# Nanobody mutations against the flagellar secretion chaperone FliS

Target, FliS: MIPNNPYQTYRNNAILTATKEELTLMLYDGALKFCNQNIKALEDKDFEAAHVLNMRVQDIIQEFQLSLDDQYEISESFVLLYDYLYRRTVEGNIQKDKEIMEEVRGLLKELRDTWKEAMQLAKKRPMAQAIVNE

Starting nanobody, numbered sequentially along the chain: QVQLQESGGGLVQAGGSLRLSCAASAAIGSISLMGWYRQAPGKERAAAAAATPGGRYFAADSVKGRFTISRDNAKNTVYLQMNSLKPEDTAVYYCAAAELGGGSKAYWGQGTQVTVSS

Computed backbone of the complex, before any changes:
């Protein structure tokens, strides 16, 4: 059962046809899930679980940082934003600080909700119709 | 087509303050990161500060604690308050907006010169 056989290539191609915006929304949703689980672990004083969950949030934020393109896709304002998110998430892990992680969750939720609103507005434009028809 | 217009640049002595304004021709703030970039002589343009639609702001380390962003949604305007200015803050300052979500549109102003003399 080798992931790189022709069948797996076909499935990977289907995943690769998701729009960049859809993939970003999925990443925001994942980060929020891990933030919620991290905050619960901190409340329960389960610091080993809190560490693992925080590392998942860090991994997603790093994916945002690595997926930044030139100025066409993401402005350097996203660099400032994602750097702040990364630094606060790391500090929240070092301090085991629920209030820091609640701040991180709040910012991620704002970005996720804004991203979703902008995607809905883009679907109402002529360019959004062309994307839907692919 | 959204246009961004900066104003408020000028000459100021070190330690002084300036407030830059950026007026947008349409209400894009609810779905945009809005921010200020600067390009110092001989350097690449770099982000100085940015704000989310909800009003959270973030600043580059070189200006943290000295620069703040605020916004007036009724006027479709964002402001950069620049305090404790240093000669190394001398640059052309550009307003920029980047829409989140589909299309990934970005808008740039034409820039305003800020000069800080020692």
């Amino acid at each position: 059962m080798i992931p790189n056989n022709p069948y797996q290539t076909y499935r990977n191609n289907a995943i690769l046809t998701a729009t960049k915006e859809e993939l970003t929304l999925m990443l925001y949703d994942g980060a929020l899930k891990f933030c919620n689980q991290n905050i619960k672990a901190l409340e329960d004083k389960d610091f080993e679980a809190a560490h693992v969950l925080n590392m998942r949030v860090q991994d997603i934020i790093q994916e945002f940082q690595l997926s930044l393109d030139d100025q066409y896709e993401i402005s350097e304002s996203f660099v400032l934003l994602y750097d702040y998110l990364y630094r606060r998430t790391v500090e929240g892990n070092i301090q085991k600080d629920k209030e820091i992680m609640e701040e991180v969750r709040g910012l991620l939720k704002e970005l996720r909700d804004t991203w979703k609103e902008a995607m809905q507005l883009a679907k109402k434009r002529p360019m959004a119709q062309a994307i839907v028809n692919e | 087509q959204v246009q961004l217009q900066e104003s408020g640049g000028g000459l100021v002595q070190a330690g002084g303050s300036l407030r830059l304004s950026c007026a947008a021709s349409a209400a894009i703030g609810s779905i945009s990161l809005m921010g200020w970039y600067r390009q110092a002589p001989g350097k690449e343009r770099a982000a100085a500060a940015a704000a989310t639609p909800g009003g959270r702001y973030f600043a580059a380390d070189s200006v943290k604690g000295r620069f703040t962003i605020s916004r007036d949604n009724a006027k479709n305007t964002v402001y950069l308050q620049m305090n404790s200015l240093k000669p190394e803050d001398t640059a052309v300052y550009y307003c920029a907006a980047a829409e989140l979500g589909g299309g990934s549109k970005a808008y740039w102003g034409q820039g305003t010169q800020v000069t800080v003399s020692s």

All structures and outcomes here were computed by comparing predicted complexes, and none was measured.

## Step 1: L33I/L100F

In the nanobody, L33 of CDR1 lay against target S77, F78 and L81, while L100 of CDR3 met target F78, T114 and W115. Predicted affinity increased, and the double mutant became the incumbent. I33 kept the same partners, and F100 additionally reached target L111. The larger ring probably filled this hydrophobic patch between helices more completely, although neither mutation was tested alone.

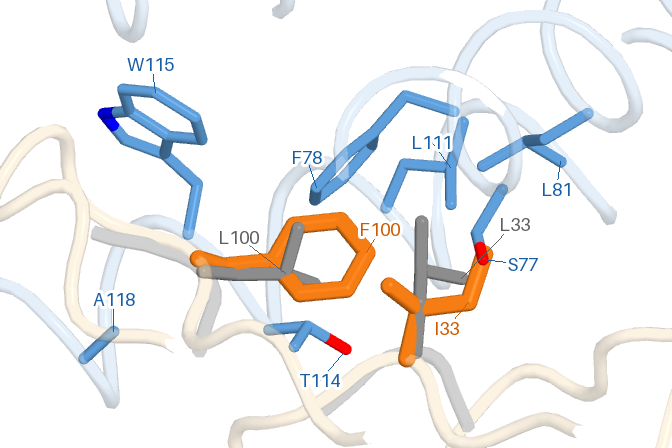
L100F and L33I near target F78, L81, L111 and W115, with old side chains gray, new ones orange and target residues blue. Each close-up shows one of several predicted models, with close polar atoms joined by dashes; the text follows the consensus of the predictions, so the two can differ.

## Step 2: P53N/F100T

P53 in CDR2 rested on target T114, beside the patch occupied by F100. Predicted binding was much weaker, and the incumbent stayed. The variant could not be placed reliably, so its contacts were unknown. A small, polar threonine would cover little of target F78 and W115, and losing the proline may also have loosened CDR2.

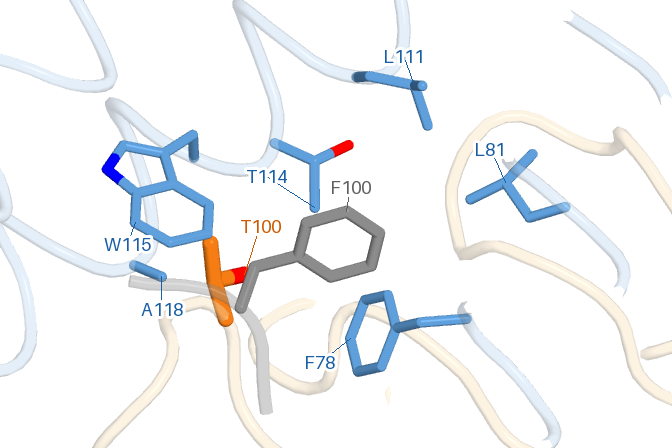
F100T overlaid on the incumbent's pose, with target F78, L111 and W115.

## Step 3: S30T/I31H/F100S/G101A

In CDR1, S30 hydrogen-bonded to target E117, and I31 contacted target E117, A118 and L121. In CDR3, F100 occupied its hydrophobic patch and G101 grazed target E21, W115, A118 and M119. The calculation strongly disfavored the set, which yielded no trustworthy pose. Trading the nonpolar I31 and F100 for polar residues plausibly cost more than the two modest substitutions.

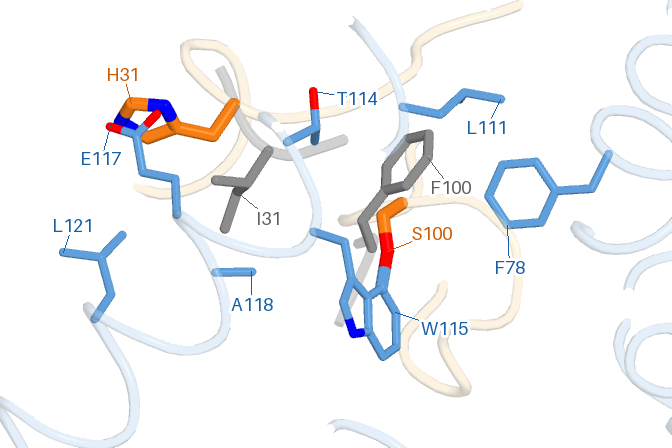
F100S and I31H with target F78, W115, E117 and L121.

## Step 4: A50Y/R56L

Both positions were in CDR2. A50 sat against target S77, while R56 formed a salt bridge with target E110, lay along L107 and hydrogen-bonded to the E103 backbone. Predicted affinity fell sharply, and the binding mode became uncertain. Tyrosine may have been too large for the space beside target S77, and leucine could not reproduce the arginine's polar bonds.

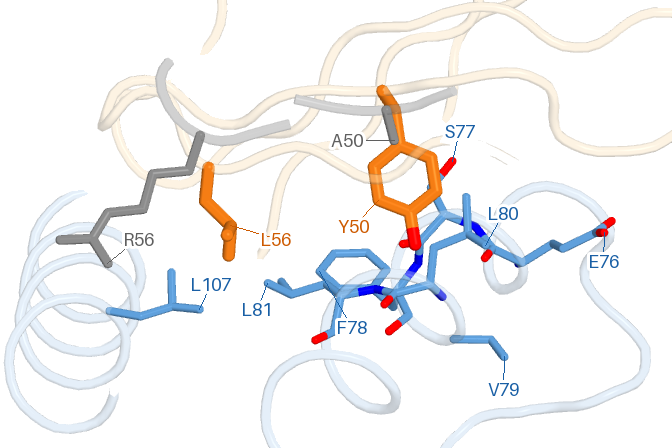
A50Y and R56L overlaid on the incumbent's pose, with target S77, L80, L81 and L107.

## Step 5: R56E/F58L

This step reversed the charge of R56, the partner of target E110, and shrank F58, which covered target L80, L81, Y84 and L107. The pair was heavily disfavored by the calculation, with no dependable complex to inspect. A glutamate facing target E103 and E110 should be repelled, which made the charge reversal the likelier cause.

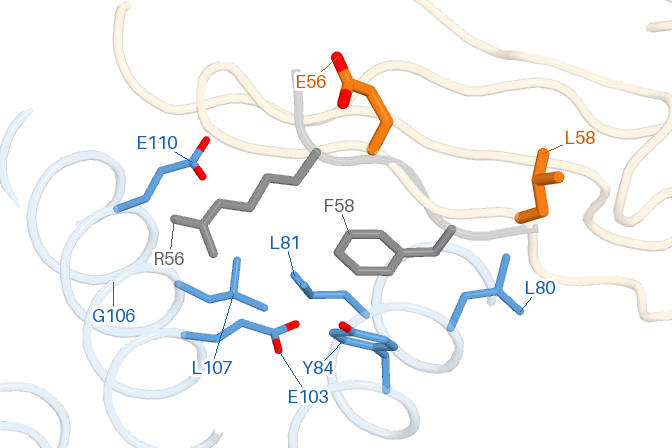
F58L and R56E overlaid on the incumbent's pose, with target L81, Y84, E103 and E110.

## Step 6: R56D/E99W/F100H/G101K

The nanobody's R56 and E99 made salt bridges with target E110 and R125, respectively. F100 lay against target F78 and W115, with G101 at the edge of that surface. Predicted binding weakened greatly, and no clear pose emerged. Removing both bridges while putting polar groups on a hydrophobic patch offered several possible causes that could not be separated.

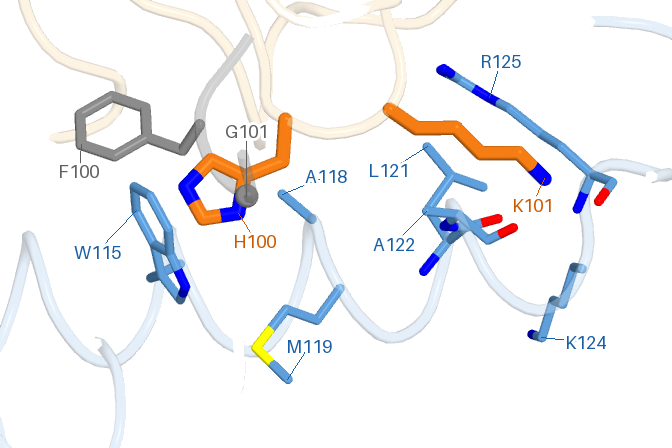
F100H and G101K overlaid on the incumbent's pose, with target W115, A118, M119 and R125.

## Step 7: T52A/A97S/A98P/F100Q

T52 in CDR2 touched target L81 and hydrogen-bonded to E110. At the base of CDR3, A97 brushed target I74 and A98 leaned on it, ahead of the F100 ring. The result was a large decrease in predicted affinity, without a credible docking arrangement. The lost hydroxyl and ring could each have mattered, and proline may have distorted the start of the loop.

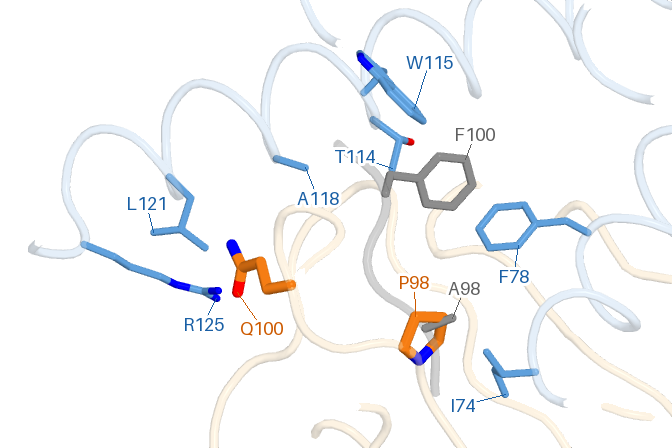
F100Q and A98P overlaid on the incumbent's pose, with target I74, F78 and W115.

## Step 8: G54D/R56L/G101L/G102D

The G54 backbone and R56 side chain both engaged target E110. In CDR3, G101 and G102 made only glancing contact around target E21 and W115. The calculation disfavored this variant by a wide margin and left its position unresolved. Each new aspartate would have been near a target glutamate, with the favorable charge of R56 gone as well.

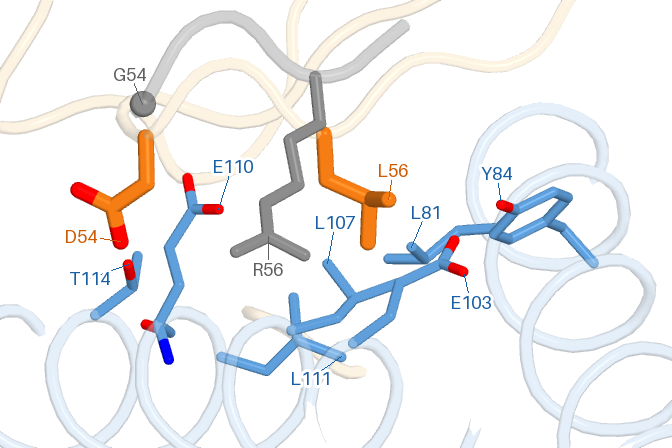
R56L and G54D overlaid on the incumbent's pose, with target L107, E110 and T114.

## Step 9: S30G/G102N

S30 supplied a CDR1 hydrogen bond to target E117, whereas G102 hardly met target E21 and W115. Predicted binding was far weaker. The pose shifted, leaving G30 without a stable partner and N102 just skimming target T114. Nanobody I31 also came away from target E117 and A118, and framework Y37 no longer lay against target E76. The contacts did not explain the shift, though replacing a glycine may have changed the shape of CDR3.

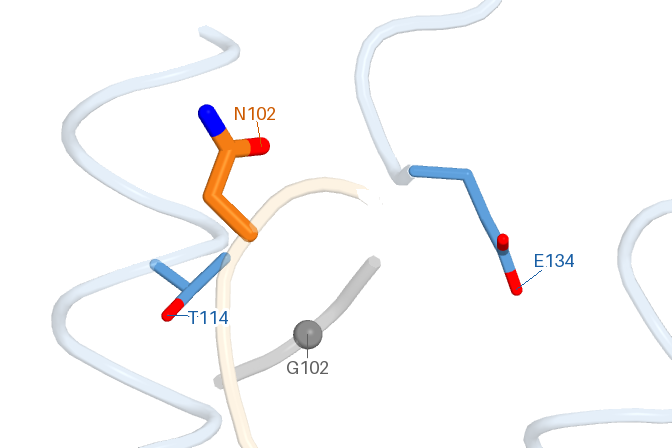
G102N near target T114 and E134, with the earlier nanobody overlaid on the new pose.

## Step 10: I31N/R56M/G101K/A106Y

I31 contacted the target helix carrying A118 and L121, and R56 paired with target E110. In CDR3, G101 lay loosely by target M119 and A106 rested on target I74. Predicted affinity dropped steeply, and the complex was too uncertain to read. Methionine kept much of arginine's length but not its charge, and lysine may have suited the largely nonpolar surface by position 101 poorly.

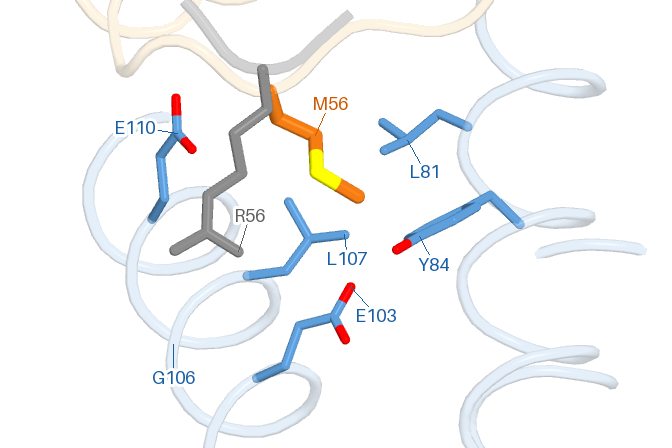
R56M overlaid on the incumbent's pose, with target E103, L107 and E110.

## Step 11: P53H/E99Y/G101V/G102M

P53 touched target T114, E99 paired with target R125, and G101 and G102 skirted target E21 and W115. These mutations were strongly disfavored by the calculation, which settled on no convincing pose. Besides removing a salt bridge, they replaced a proline and two glycines, so altered loop conformations were a plausible cause.

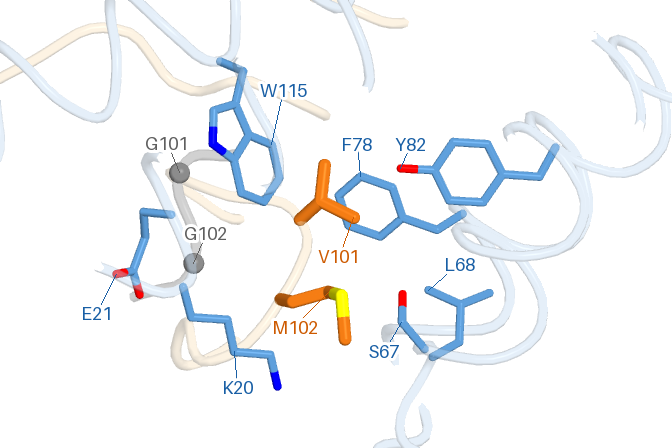
G101V and G102M overlaid on the incumbent's pose, with target E21, F78 and W115.

## Step 12: T52I/G55D

T52 hydrogen-bonded to target E110 and contacted L81, while G55 only brushed E110. A large loss of predicted affinity followed, and the nanobody's placement was unreliable. Isoleucine lacks the hydroxyl, and aspartate would bring a like charge close to the glutamate, so both mutations probably worked against the same site.

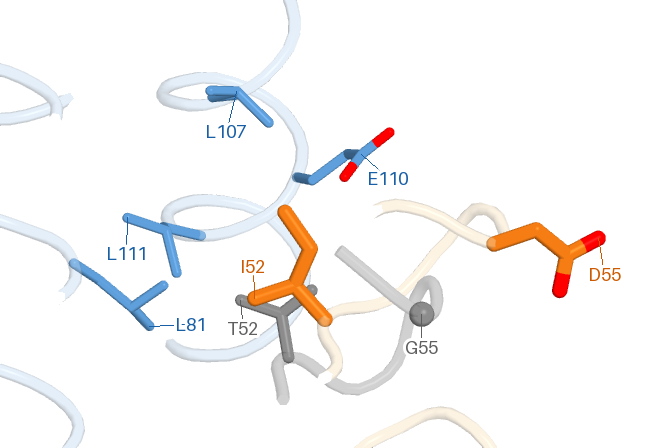
T52I and G55D with target L81, L107, E110 and L111.

## Step 13: A50S/P53L/G54H/G102M

In CDR2, A50 met target S77, P53 met T114 and the G54 backbone bonded to E110. G102 of CDR3 sat lightly by target E21 and W115. Predicted binding was much weaker, with no well-defined complex. Replacing adjacent proline and glycine residues may have disrupted the turn that faced target E110, but no mutation could be singled out.

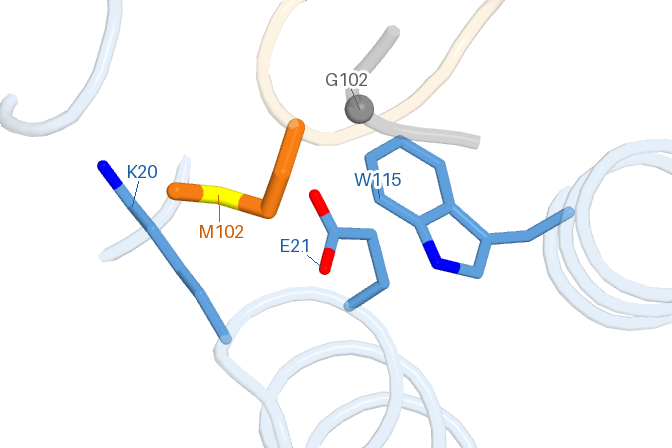
G102M overlaid on the incumbent's pose, with target K20, E21 and W115.

## Step 14: F58A/A98F/E99D/G101F

F58 covered target L80, L81, Y84 and L107. In CDR3, A98 touched target I74, E99 paired with R125, and G101 grazed E21, W115, A118 and M119. Predicted affinity increased, and this variant replaced the incumbent, retaining I33 and F100.

F98 reached target F78 as well as I74, F101 settled against target E21, A118, M119 and A122, and D99 preserved the salt bridge. A58 gave up only target L107, which suggested that charge reversal had indeed been the main problem in step 5. Elsewhere, nanobody I33, A50 and T52 gained packing against target T114, L81 and E110, respectively. S30 lost its bond to target E117, and I31 withdrew from E117 and A118. The added rings probably buried enough nonpolar surface to outweigh these losses, though the credit belonged to the set as a whole.

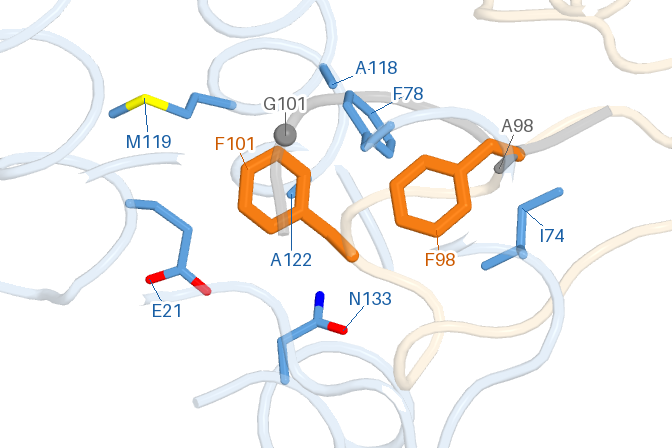
G101F and A98F with target I74, F78, A118, M119 and A122, with the earlier nanobody overlaid on the new pose.

## Step 15: I31L/S104T

In the new incumbent, I31 made only marginal contact with target T114 and L121, and S104 of CDR3 lay against target Y72. The pair was disfavored by the calculation and was not kept. L31 reached target E117, but T104 had no persistent partner and nanobody I33 lost target T114. A leucine against a glutamate was probably poor compensation for those contacts.

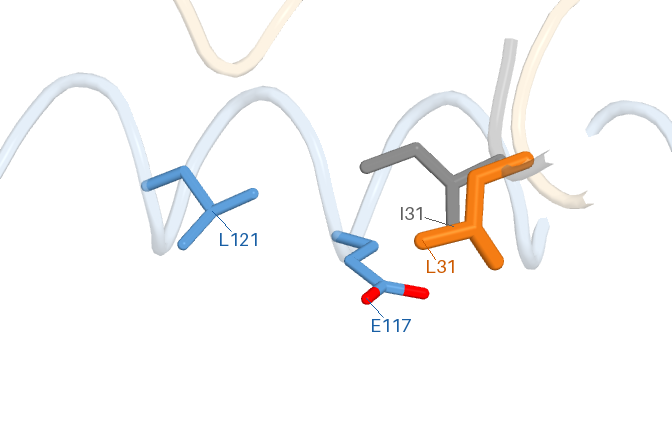
I31L with target E117 and L121.

## Step 16: R56Y/Y57F/D99I/A106H

R56 lay along target G106 and L107 and paired with E110, while Y57 brushed target L81 and Y84. D99 paired with target R125, and A106 rested on I74. Predicted affinity decreased, so the incumbent stayed.

Y56 spread across target E103, G106, L107 and E110, and F57 remained peripheral. I99 found no lasting partner, and H106 only skimmed target I74 and S75. Nanobody I31 and T52 gained some packing, but I33 lost target T114 and Y37 lost target E73. The tyrosine's coverage may have helped preserve a pose, yet apparently did not make up for the missing salt bridges and other losses.

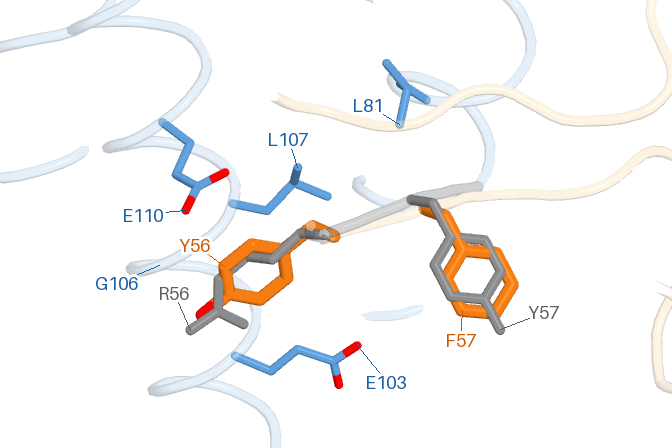
R56Y and Y57F with target L81, E103, L107 and E110.

## The resulting design

The best design came from step 14 and carried L33I/F58A/A98F/E99D/L100F/G101F. Its predicted binding was much stronger than that of the starting nanobody, although the modelled interface was only moderately confident.

Final sequence: QVQLQESGGGLVQAGGSLRLSCAASAAIGSISIMGWYRQAPGKERAAAAAATPGGRYAAADSVKGRFTISRDNAKNTVYLQMNSLKPEDTAVYYCAAFDFFGGSKAYWGQGTQVTVSS

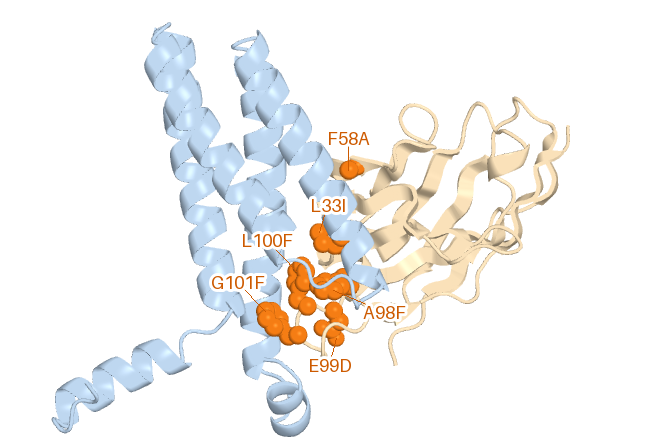
The final complex, with FliS pale blue, the nanobody pale orange and side chains that differ from the start as orange spheres.

## What FliS wants from a binder

The predictions favored aromatic CDR3 side chains over the target's hydrophobic helical surface: F98 on target I74 and F78, F100 on F78, T114 and W115, and F101 on A118, M119 and A122. Nanobody I33, A50 and A58 extended this cover toward target L80, L81 and Y84, and a small side chain sufficed at 58 in that combination.

At the rim, the calculation favored complementary polar groups. Target E110 was held by nanobody R56, the T52 hydroxyl and the G54 backbone, while target R125 accepted either acidic residue at 99. The framework, never mutated, also contributed: Y37 hydrogen-bonded around target E73 to S77, A47 bonded through its backbone to E76, and R45 and D61 paired with target E73 and R87.

The predictions argued against polar residues at 100, acidic residues in CDR2 near target E110, and replacing R56, P53 or G102. Because every variant combined mutations, these were recurring patterns rather than isolated effects.